# Antibody Fv changes against a Spirochaetota nucleotidyltransferase domain-containing protein

The target, a nucleotidyltransferase domain-containing protein from Spirochaetota: MKGSSMSLEAERLKRRFKKDRERAEERRARAQGYARTLAQEMGKADPTLRTVIGFGSTFETWRPYRMDSDIDLAIEGGDWGALWSLIPTGEFTVSLIELDIQPEAFAKQVRIHGIVLYEKK

The starting Fv, with heavy chain (HC) and light chain (LC) each numbered sequentially: VH: QVQLVESGGGVVQPGRSLRLSCAASGFTFSEYSMHWVRQAPGKGLEWVAVISSDGSVKYYADSVKGRFTISRDNSKNTLYLQMNSLRAEDTAVYYCARQGYIGDGGFFAFDIWGQGTMVTVSS VL: DIQMTQSPSTLSASVGDRVTITCRASQSINKYLAWYQQKPGKAPKLLIYKASNLESGVPLRFSGSGSGTEFTLTISSLQPDDFATYYCQQLSGARTFGQGTKVEIK

Structure prediction before any mutation:
């Protein structure tokens, strides 16, 4: 009885973890889609914008993703203030980083591990 | 051993110009973006300008845009701030600061600051 | 630009007190926030980076927390060396500082 009861509880926990992971991955996918659309709108709005890179847990899929995870975007070129004002409030909180002035070690990691969402021709 | 030392402050009349220098030592200067931050007497910190590690990107606070020019000479490990058309509201201690890269997971902050140089703009 | 609002502007406290200072960003800055300590006539000194990580040599009585738009700096047991002005700074875009919180002896 004791061993059978503990086995049933273990199975319930496994199903809960699987369900939680599936919800998180669904949210990550929606966040990625939202970020891709936003990056294209930024490119249309600002002719001086060169690059938008998605990074952080939304795009670096080896990182844990939480239901409250932010979207991390880095820009090269562009007017940060104007681009920031384009970001509506909503389901996803967006952080916008001026990559051009960050330390080279940080910028290299973002370029290596991040995903280019917009690039000026 | 890591050090930033500002110089070139002084008392000047409104409308005049002044050039500040920041000498860096103890680190590879050419690998870091550098900032100027000022503090009016009895007031808080105000960011002024940034220059990228190779000098190709510069940004300015609106309050100084068009009047101040940030520059660097990596062969001399020196950061500069050219201040033109000075106004009374430019009176402040001016600090240079390094935008450092900190930790294994990577983050940035102003980790090294100079001692500051005082600029007084008065009639 | 992102505005950073600190509260309180001035705080009176005694040695041994727990002190909490808040910083609010007008928009999310994730964890791209630093805290600085400044004593009169001295340059600012980095205390905390990435909202919660102590810089090398900073006493363990200092701690930081928060993400997104609301952040706190806590001193668990105030010491005489801690009477100073504290600034938060956002680092996600323009390098905007909070207006400062002066911690004074009661």
């Amino acid at each position: 009885m004791k061993g059978s009861s503990m086995s049933l509880e273990a199975e319930r926990l496994k199903r809960r973890f699987k369900k939680d992971r599936e919800r998180a991955e669904e949210r990550r996918a929606r966040a990625q889609g939202y970020a891709r659309t936003l990056a294209q709108e930024m490119g249309k709005a600002d002719p001086t914008l060169r690059t938008v890179i998605g990074f952080g847990s939304t795009f670096e899929t080896w990182r844990p993703y939480r239901m409250d995870s932010d979207i991390d975007l880095a820009i090269e070129g562009g007017d940060w203030g104007a681009l920031w004002s384009l970001i509506p409030t909503g389901e996803f909180t967006v952080s916008l980083i001026e990559l051009d002035i960050q330390p080279e070690a940080f910028a290299k990691q973002v370029r290596i591990h991040g995903i280019v969402l917009y690039e000026k021709k | 051993q890591v050090q930033l030392v500002e110089s070139g402050g002084g008392v000047v009349q409104p409308g005049r110009s002044l050039r500040l220098s920041c000498a860096a030592s103890g680190f590879t200067f050419s690998e870091y973006s550098m900032h100027w931050v000022r503090q009016a007497p009895g007031k808080g910190l105000e960011w002024v300008a940034v220059i990228s590690s190779d000098g190709s990107v510069k940004y300015y606070a609106d309050s100084v845009k068009g009047r101040f020019t940030i520059s660097r000479d990596n062969s001399k490990n020196t950061l500069y701030l050219q201040m033109n058309s000075l106004r009374a509201e430019d009176t402040a201690v001016y600090y240079c600061a390094r935008q450092g890269y900190i930790g294994d997971g990577g983050f940035f902050a102003f980790d090294i600051w100079g001692q500051g140089t005082m600029v007084t703009v008065s009639s | 630009d992102i505005q950073m609002t600190q509260s309180p502007s001035t705080l009176s406290a005694s040695v041994g007190d727990r002190v909490t200072i808040t910083c609010r960003a007008s928009q999310s800055i994730n964890k791209y926030l630093a805290w600085y300590q400044q004593k009169p006539g001295k340059a600012p000194k980095l205390l905390i980076y990435k909202a919660s990580n102590l810089e090398s040599g900073v006493p363990l009585r200092f701690s930081g927390s928060g993400s997104g738009t609301e952040f706190t700096l806590t001193i668990s047991s105030l010491q005489p060396d801690d009477f100073a002005t504290y600034y938060c700074q956002q680092l996600s875009g323009a390098r905007t500082f909070g207006q400062g919180t002066k911690v004074e002896i009661k």

All structures and binding effects described here are predicted by computation, and none is an experimental finding.

## CDR-H3 and its surroundings

Step 1 makes the change HC D104S in CDR-H3, where the aspartate has no stable contact with the target. Predicted affinity decreases. The variant has no reliable pose, so contacts cannot explain the loss, and the starting design remains the parent sequence.

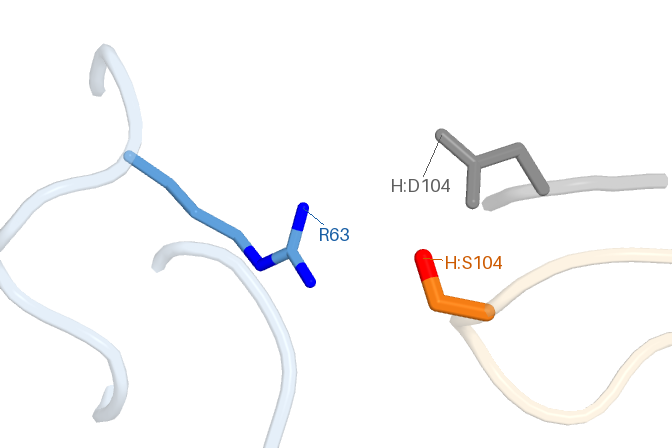
HC D104S near target R63, with the old side chain in gray, the new one in orange and target residues in blue. Dashes in these pictures mark polar contacts in a single prediction; the text counts only contacts that most of the models share.

Step 2 tries HC Q99L, also in CDR-H3, replacing a glutamine that hydrogen bonds to target Q102. The modelled interaction gets stronger, and this variant becomes the parent sequence. Leucine lies against target Q102 and P103, and nonpolar contact with this loop may be worth more than the original bond. LC R95 now bonds to Q102 and gives up its salt bridge to target E98, which pairs with HC Y59 instead.

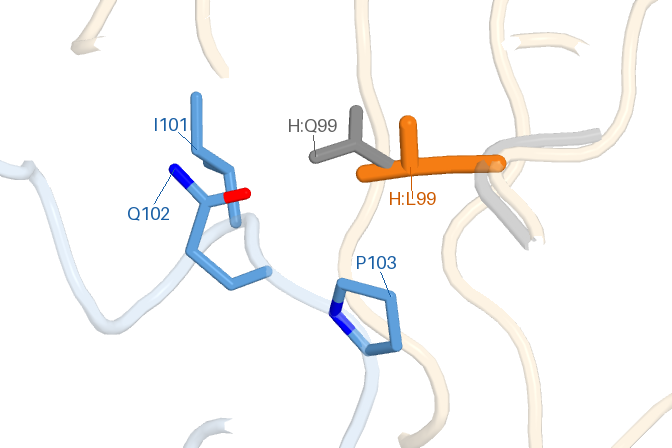
HC Q99L with target I101, Q102 and P103.

Step 3 combines HC S33W, HC L99V and LC S92V. HC S33, in CDR-H1, hydrogen bonds to the backbone of target I101, and HC L99 rests on Q102 and P103. LC S92, in CDR-L3, shares a backbone hydrogen bond with target E98. The predicted effect is strongly negative, and all three changes are dropped. No dependable pose emerges. Tryptophan could crowd the space that serine fills, but no single change can be blamed.

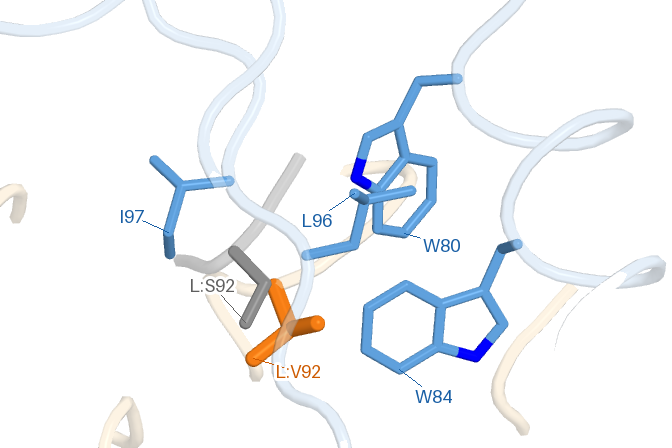
LC S92V with target W80, W84, L96 and I97.

Step 4 applies HC D104S to the parent sequence carrying HC L99, where the aspartate still has no lasting target contact. Predicted affinity is essentially unchanged, and the change is not kept. Serine makes no lasting contact either. The contrast with step 1 suggests that the effect depends on the surrounding sequence.

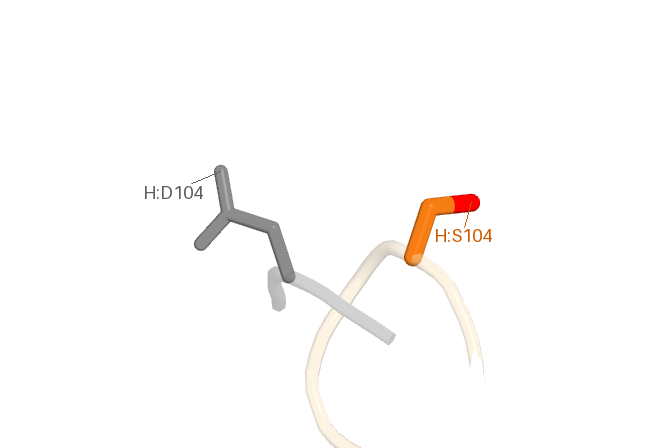
HC D104S, with no target residue near enough to draw.

## The target's strands and the D100–P103 loop

Step 5 introduces LC Y32R in CDR-L1, where tyrosine packs against target I97 on a strand. The modelled interaction holds about level, so the parent sequence keeps tyrosine. Arginine preserves the I97 contact and adds a salt bridge to target D72. Elsewhere LC R95 regains E98, while HC Y59 loses it and HC L99 loses Q102. These shifts may cancel, and an exposed salt bridge often gains little over contact with water.

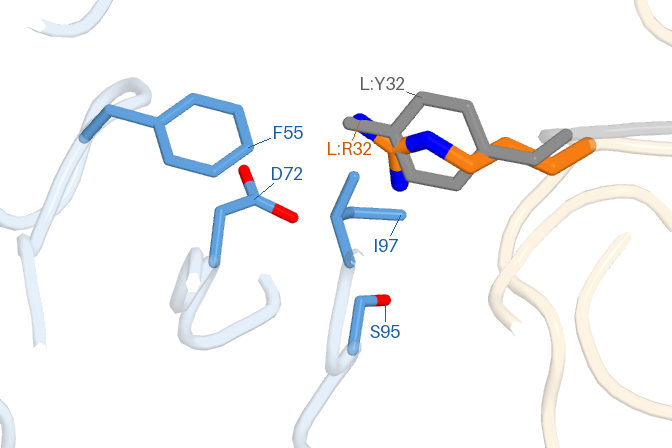
LC Y32R with target F55, D72, S95 and I97.

Step 6 makes HC V57K, HC F108N and HC A109V together. V57, in CDR-H2, touches target D100. In CDR-H3, F108 covers target Q102, P103 and F106, while A109 has no steady contact. Predicted affinity decreases, and the set is discarded. N108 trades the aromatic packing for a hydrogen bond to Q102. K57 still touches D100 but brings its positive charge near target R50, and V109 stays out of contact. Lost packing and charge repulsion are both plausible causes, but this step cannot separate them.

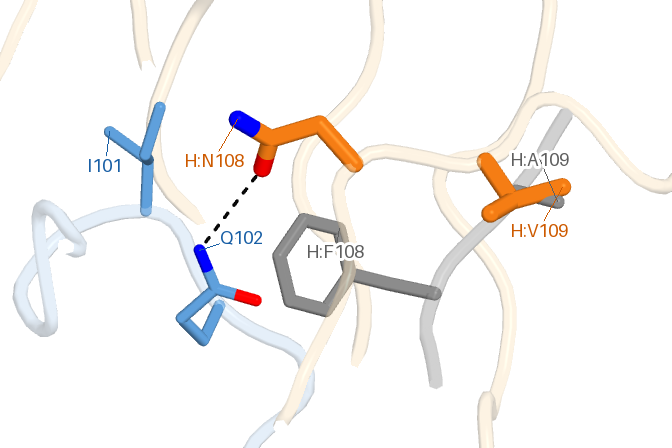
HC F108N and A109V with target I101 and Q102.

## CDR-L1 and neighbouring loops

Step 7 tests LC S28R, at a serine that only grazes target D70, W84, T93, V94 and S95. The predicted effect is positive, and R28 joins the parent sequence. Arginine packs against target T93 and hydrogen bonds to it, probably because its length spans a gap that serine cannot. Across the interface, HC V57 picks up target I101, HC F108 picks up I97 and HC S53 bonds to E104, although the hydrogen bonds from HC Y59 to E98 and LC R95 to Q102 disappear.

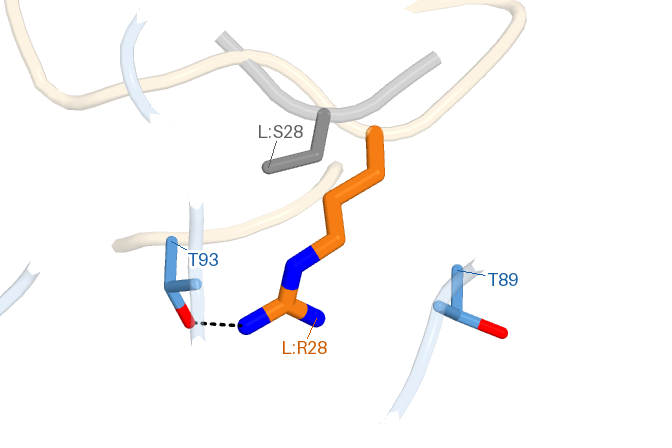
LC S28R with target T89 and T93.

Step 8 follows with LC R28K, replacing the arginine that sits against and bonds to target T93. Predicted affinity stays about the same, and arginine is retained. Lysine makes the same contacts, which suggests that either long, positively charged side chain serves in this setting.

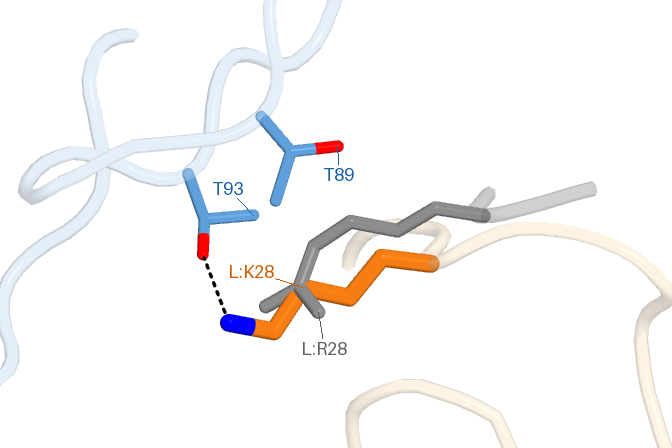
LC R28K with target T89 and T93.

Step 9 makes LC N30Y, where asparagine lies against target S95. The modelled interaction gets weaker, so the change is left behind. Tyrosine contacts target D70 instead, and LC R95 exchanges its E98 salt bridge for a hydrogen bond to Q102. The ring may be too large to sit beside the strand as asparagine does.

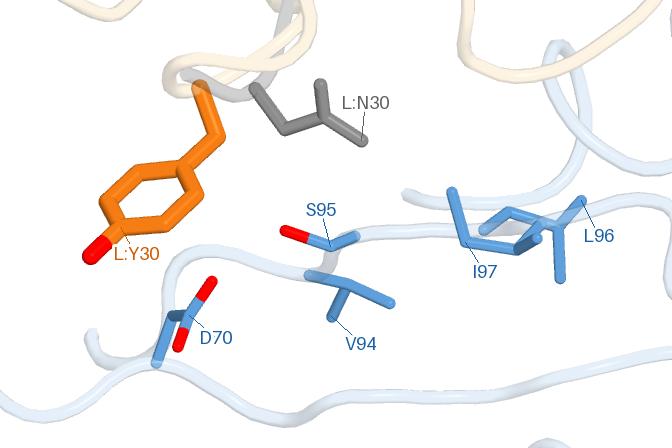
LC N30Y with target D70, V94, S95, L96 and I97.

Step 10 groups HC S52F, LC N30L and LC G93S. HC S52, in CDR-H2, brushes target D100 and I101, and LC N30 rests on S95. LC G93, in CDR-L3, has only marginal contact with W80 and E98. Predicted affinity decreases sharply, and the parent sequence stands. The variant cannot be placed on the target with confidence. Extra bulk at HC 52 or LC 93, or lost polarity at LC 30, could each contribute.

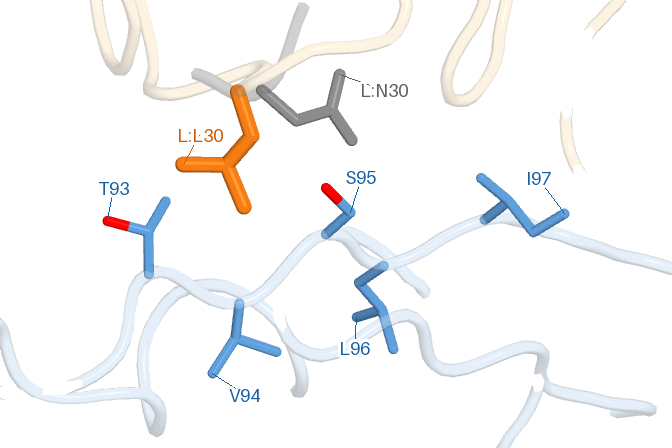
LC N30L with target T93, V94, S95, L96 and I97.

## Heavy-chain loops around I101 and P103

Step 11 makes three CDR-H3 changes: HC L99H, D104S and F107P. L99 packs against target Q102 and P103, while D104 and F107 have no persistent contact. Predicted affinity increases, and all three enter the parent sequence. Histidine both packs against target I101 and hydrogen bonds to Q102. S104 and P107 make no persistent contact, though proline might stiffen the loop. LC R28 also shifts, giving up its T93 bond to engage target W84 and the I87 backbone. Histidine's mixed chemistry is a plausible contributor, but the gain belongs to the set.

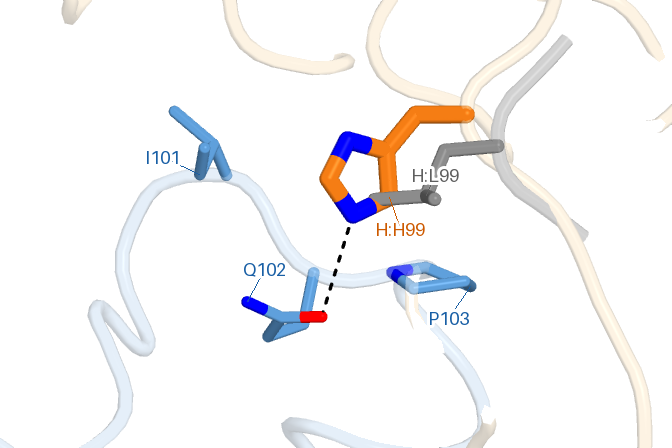
HC L99H with target I101, Q102 and P103.

Step 12 tries HC G100E, at a CDR-H3 glycine that just reaches target P103. The predicted effect is negative, and glycine stays. Glutamate hardly engages P103 either, and LC N30 and Y32 gain contact with target S95, so the contacts do not explain the decline. The loop may need glycine's backbone freedom.

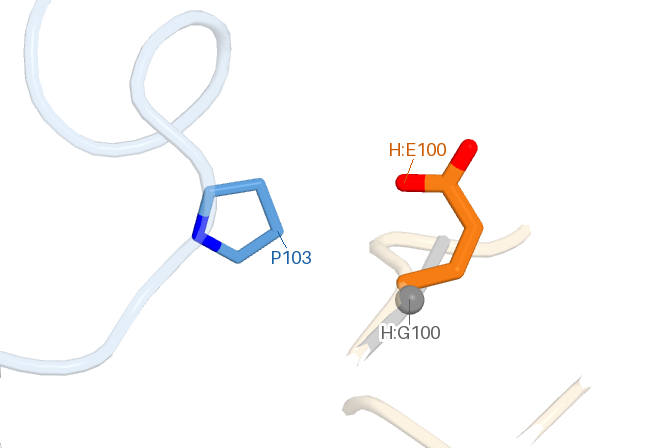
HC G100E with target P103.

Step 13 introduces HC S52P, where serine lightly touches target D100. The modelled interaction weakens, and the change is rejected. Proline only skims D100 and I101. HC H99 and Y101 gain packing on target P103 and A105, but HC S33 loses its packing on I101 and HC S53 its bond to E104. The rigid ring may distort CDR-H2 and displace these neighbours.

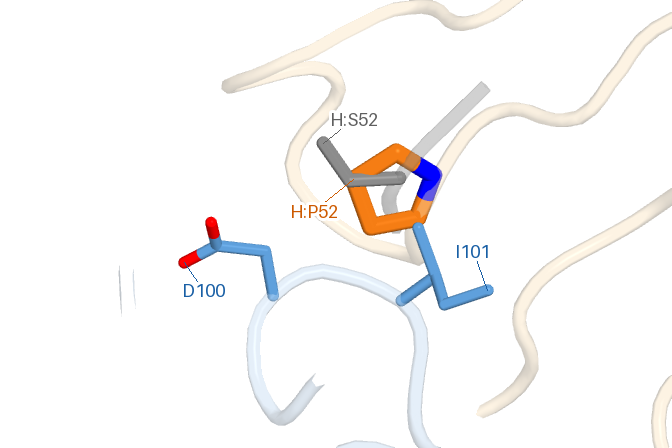
HC S52P with target D100 and I101.

Step 14 makes HC D54N, at a CDR-H2 position without regular target contact. The predicted effect is neutral, and the parent sequence is unchanged. Asparagine also stays clear of the target, so the charge here appears to matter little.

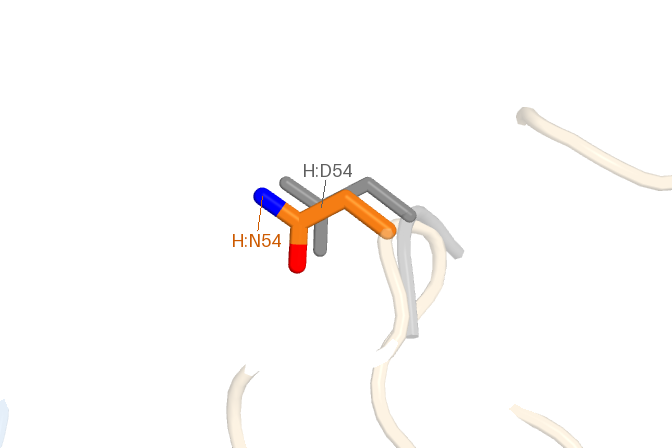
HC D54N, with no target residue within drawing range.

## CDR-L1 and CDR-H1

Step 15 restores the starting residue with LC R28S. The arginine packs against target W84 and T89, bonds to W84 through its own backbone, and also bonds to the backbone of I87. Predicted affinity falls steeply, so R28 is kept. Serine scarcely reaches W84 and T93. LC N30 also loses its W84 packing and its bond to the target L96 backbone, and LC K31 loses its salt bridge to D70. Together with steps 7 and 8, this suggests that a long side chain here helps seat CDR-L1 as a whole.

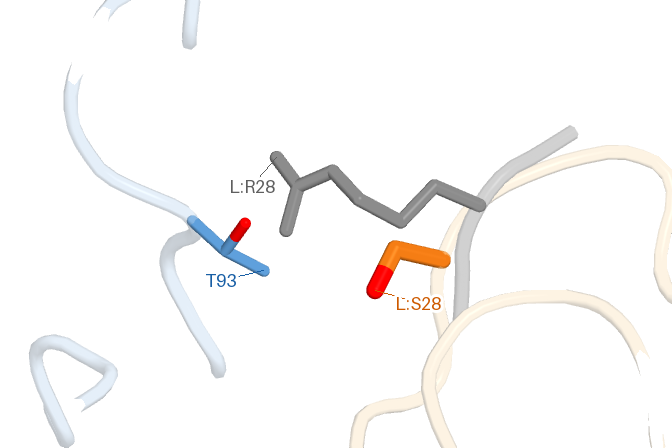
LC R28S with target T93.

Step 16 tests HC E31A in CDR-H1, where the glutamate shares a backbone hydrogen bond with target E104. The modelled interaction is about as strong as before, and the change is not adopted. Alanine keeps the bond, as expected for a contact that uses no side-chain atoms.

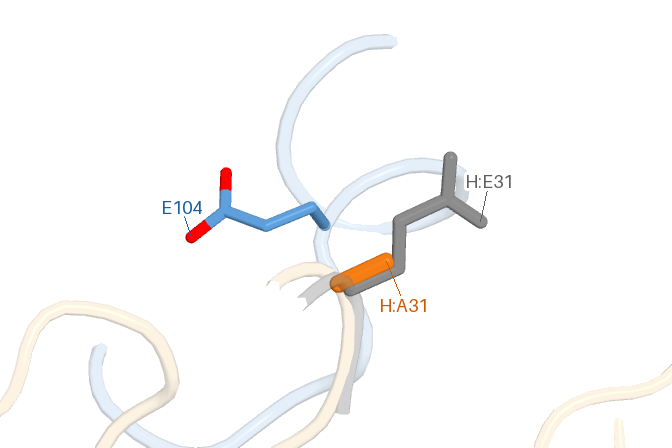
HC E31A with target E104.

## What the target wants

The best design is the one from step 11, which differs from the start by HC Q99H, HC D104S, HC F107P and LC S28R. Its predicted affinity is far higher than the starting design's, and its modelled interface is moderately confident.

Its sequence: VH: QVQLVESGGGVVQPGRSLRLSCAASGFTFSEYSMHWVRQAPGKGLEWVAVISSDGSVKYYADSVKGRFTISRDNSKNTLYLQMNSLRAEDTAVYYCARHGYIGSGGPFAFDIWGQGTMVTVSS VL: DIQMTQSPSTLSASVGDRVTITCRASQRINKYLAWYQQKPGKAPKLLIYKASNLESGVPLRFSGSGSGTEFTLTISSLQPDDFATYYCQQLSGARTFGQGTKVEIK

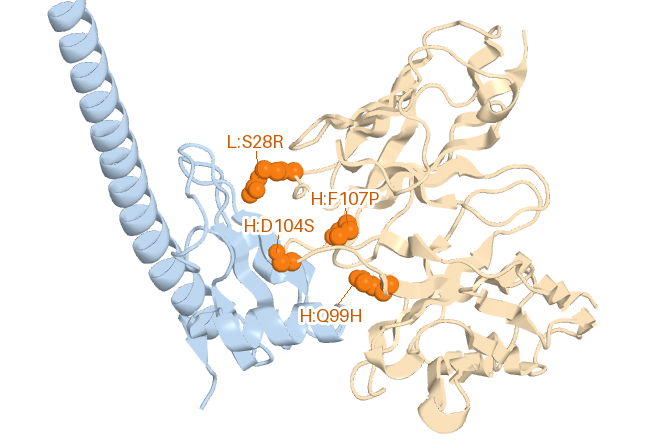
The final complex, with the target in pale blue, the binder in pale orange and side chains that differ from the start as orange spheres.

The predictions most clearly favor a long, positively charged residue at LC 28, where arginine reaches target W84, I87 and T89. Lysine is comparable in the earlier setting where it is tried. Nearby, they favor a compact polar residue at LC 30, bonding to the target L96 backbone. LC Y32 covers I97, and LC K31 and R95 pair with the acidic D70 and E98.

Against the target's I101–P103 stretch, the predictions favor a side chain at HC 99 that can pack, such as leucine, or histidine with its accompanying CDR-H3 changes. The best design also keeps an aromatic HC F108 over I97, Q102 and F106, and a small HC S33 bonded to the I101 backbone, though neither is tested alone.

The predictions disfavor serine at LC 28, tyrosine at LC 30, proline at HC 52 and glutamate at HC 100. Large aromatics at HC 33 or 52 and lysine at HC 57, near target R50, are suspect, but only as members of unfavorable sets. Adding a salt bridge from LC 32 or removing the charge at HC 31 or 54 brings no predicted gain.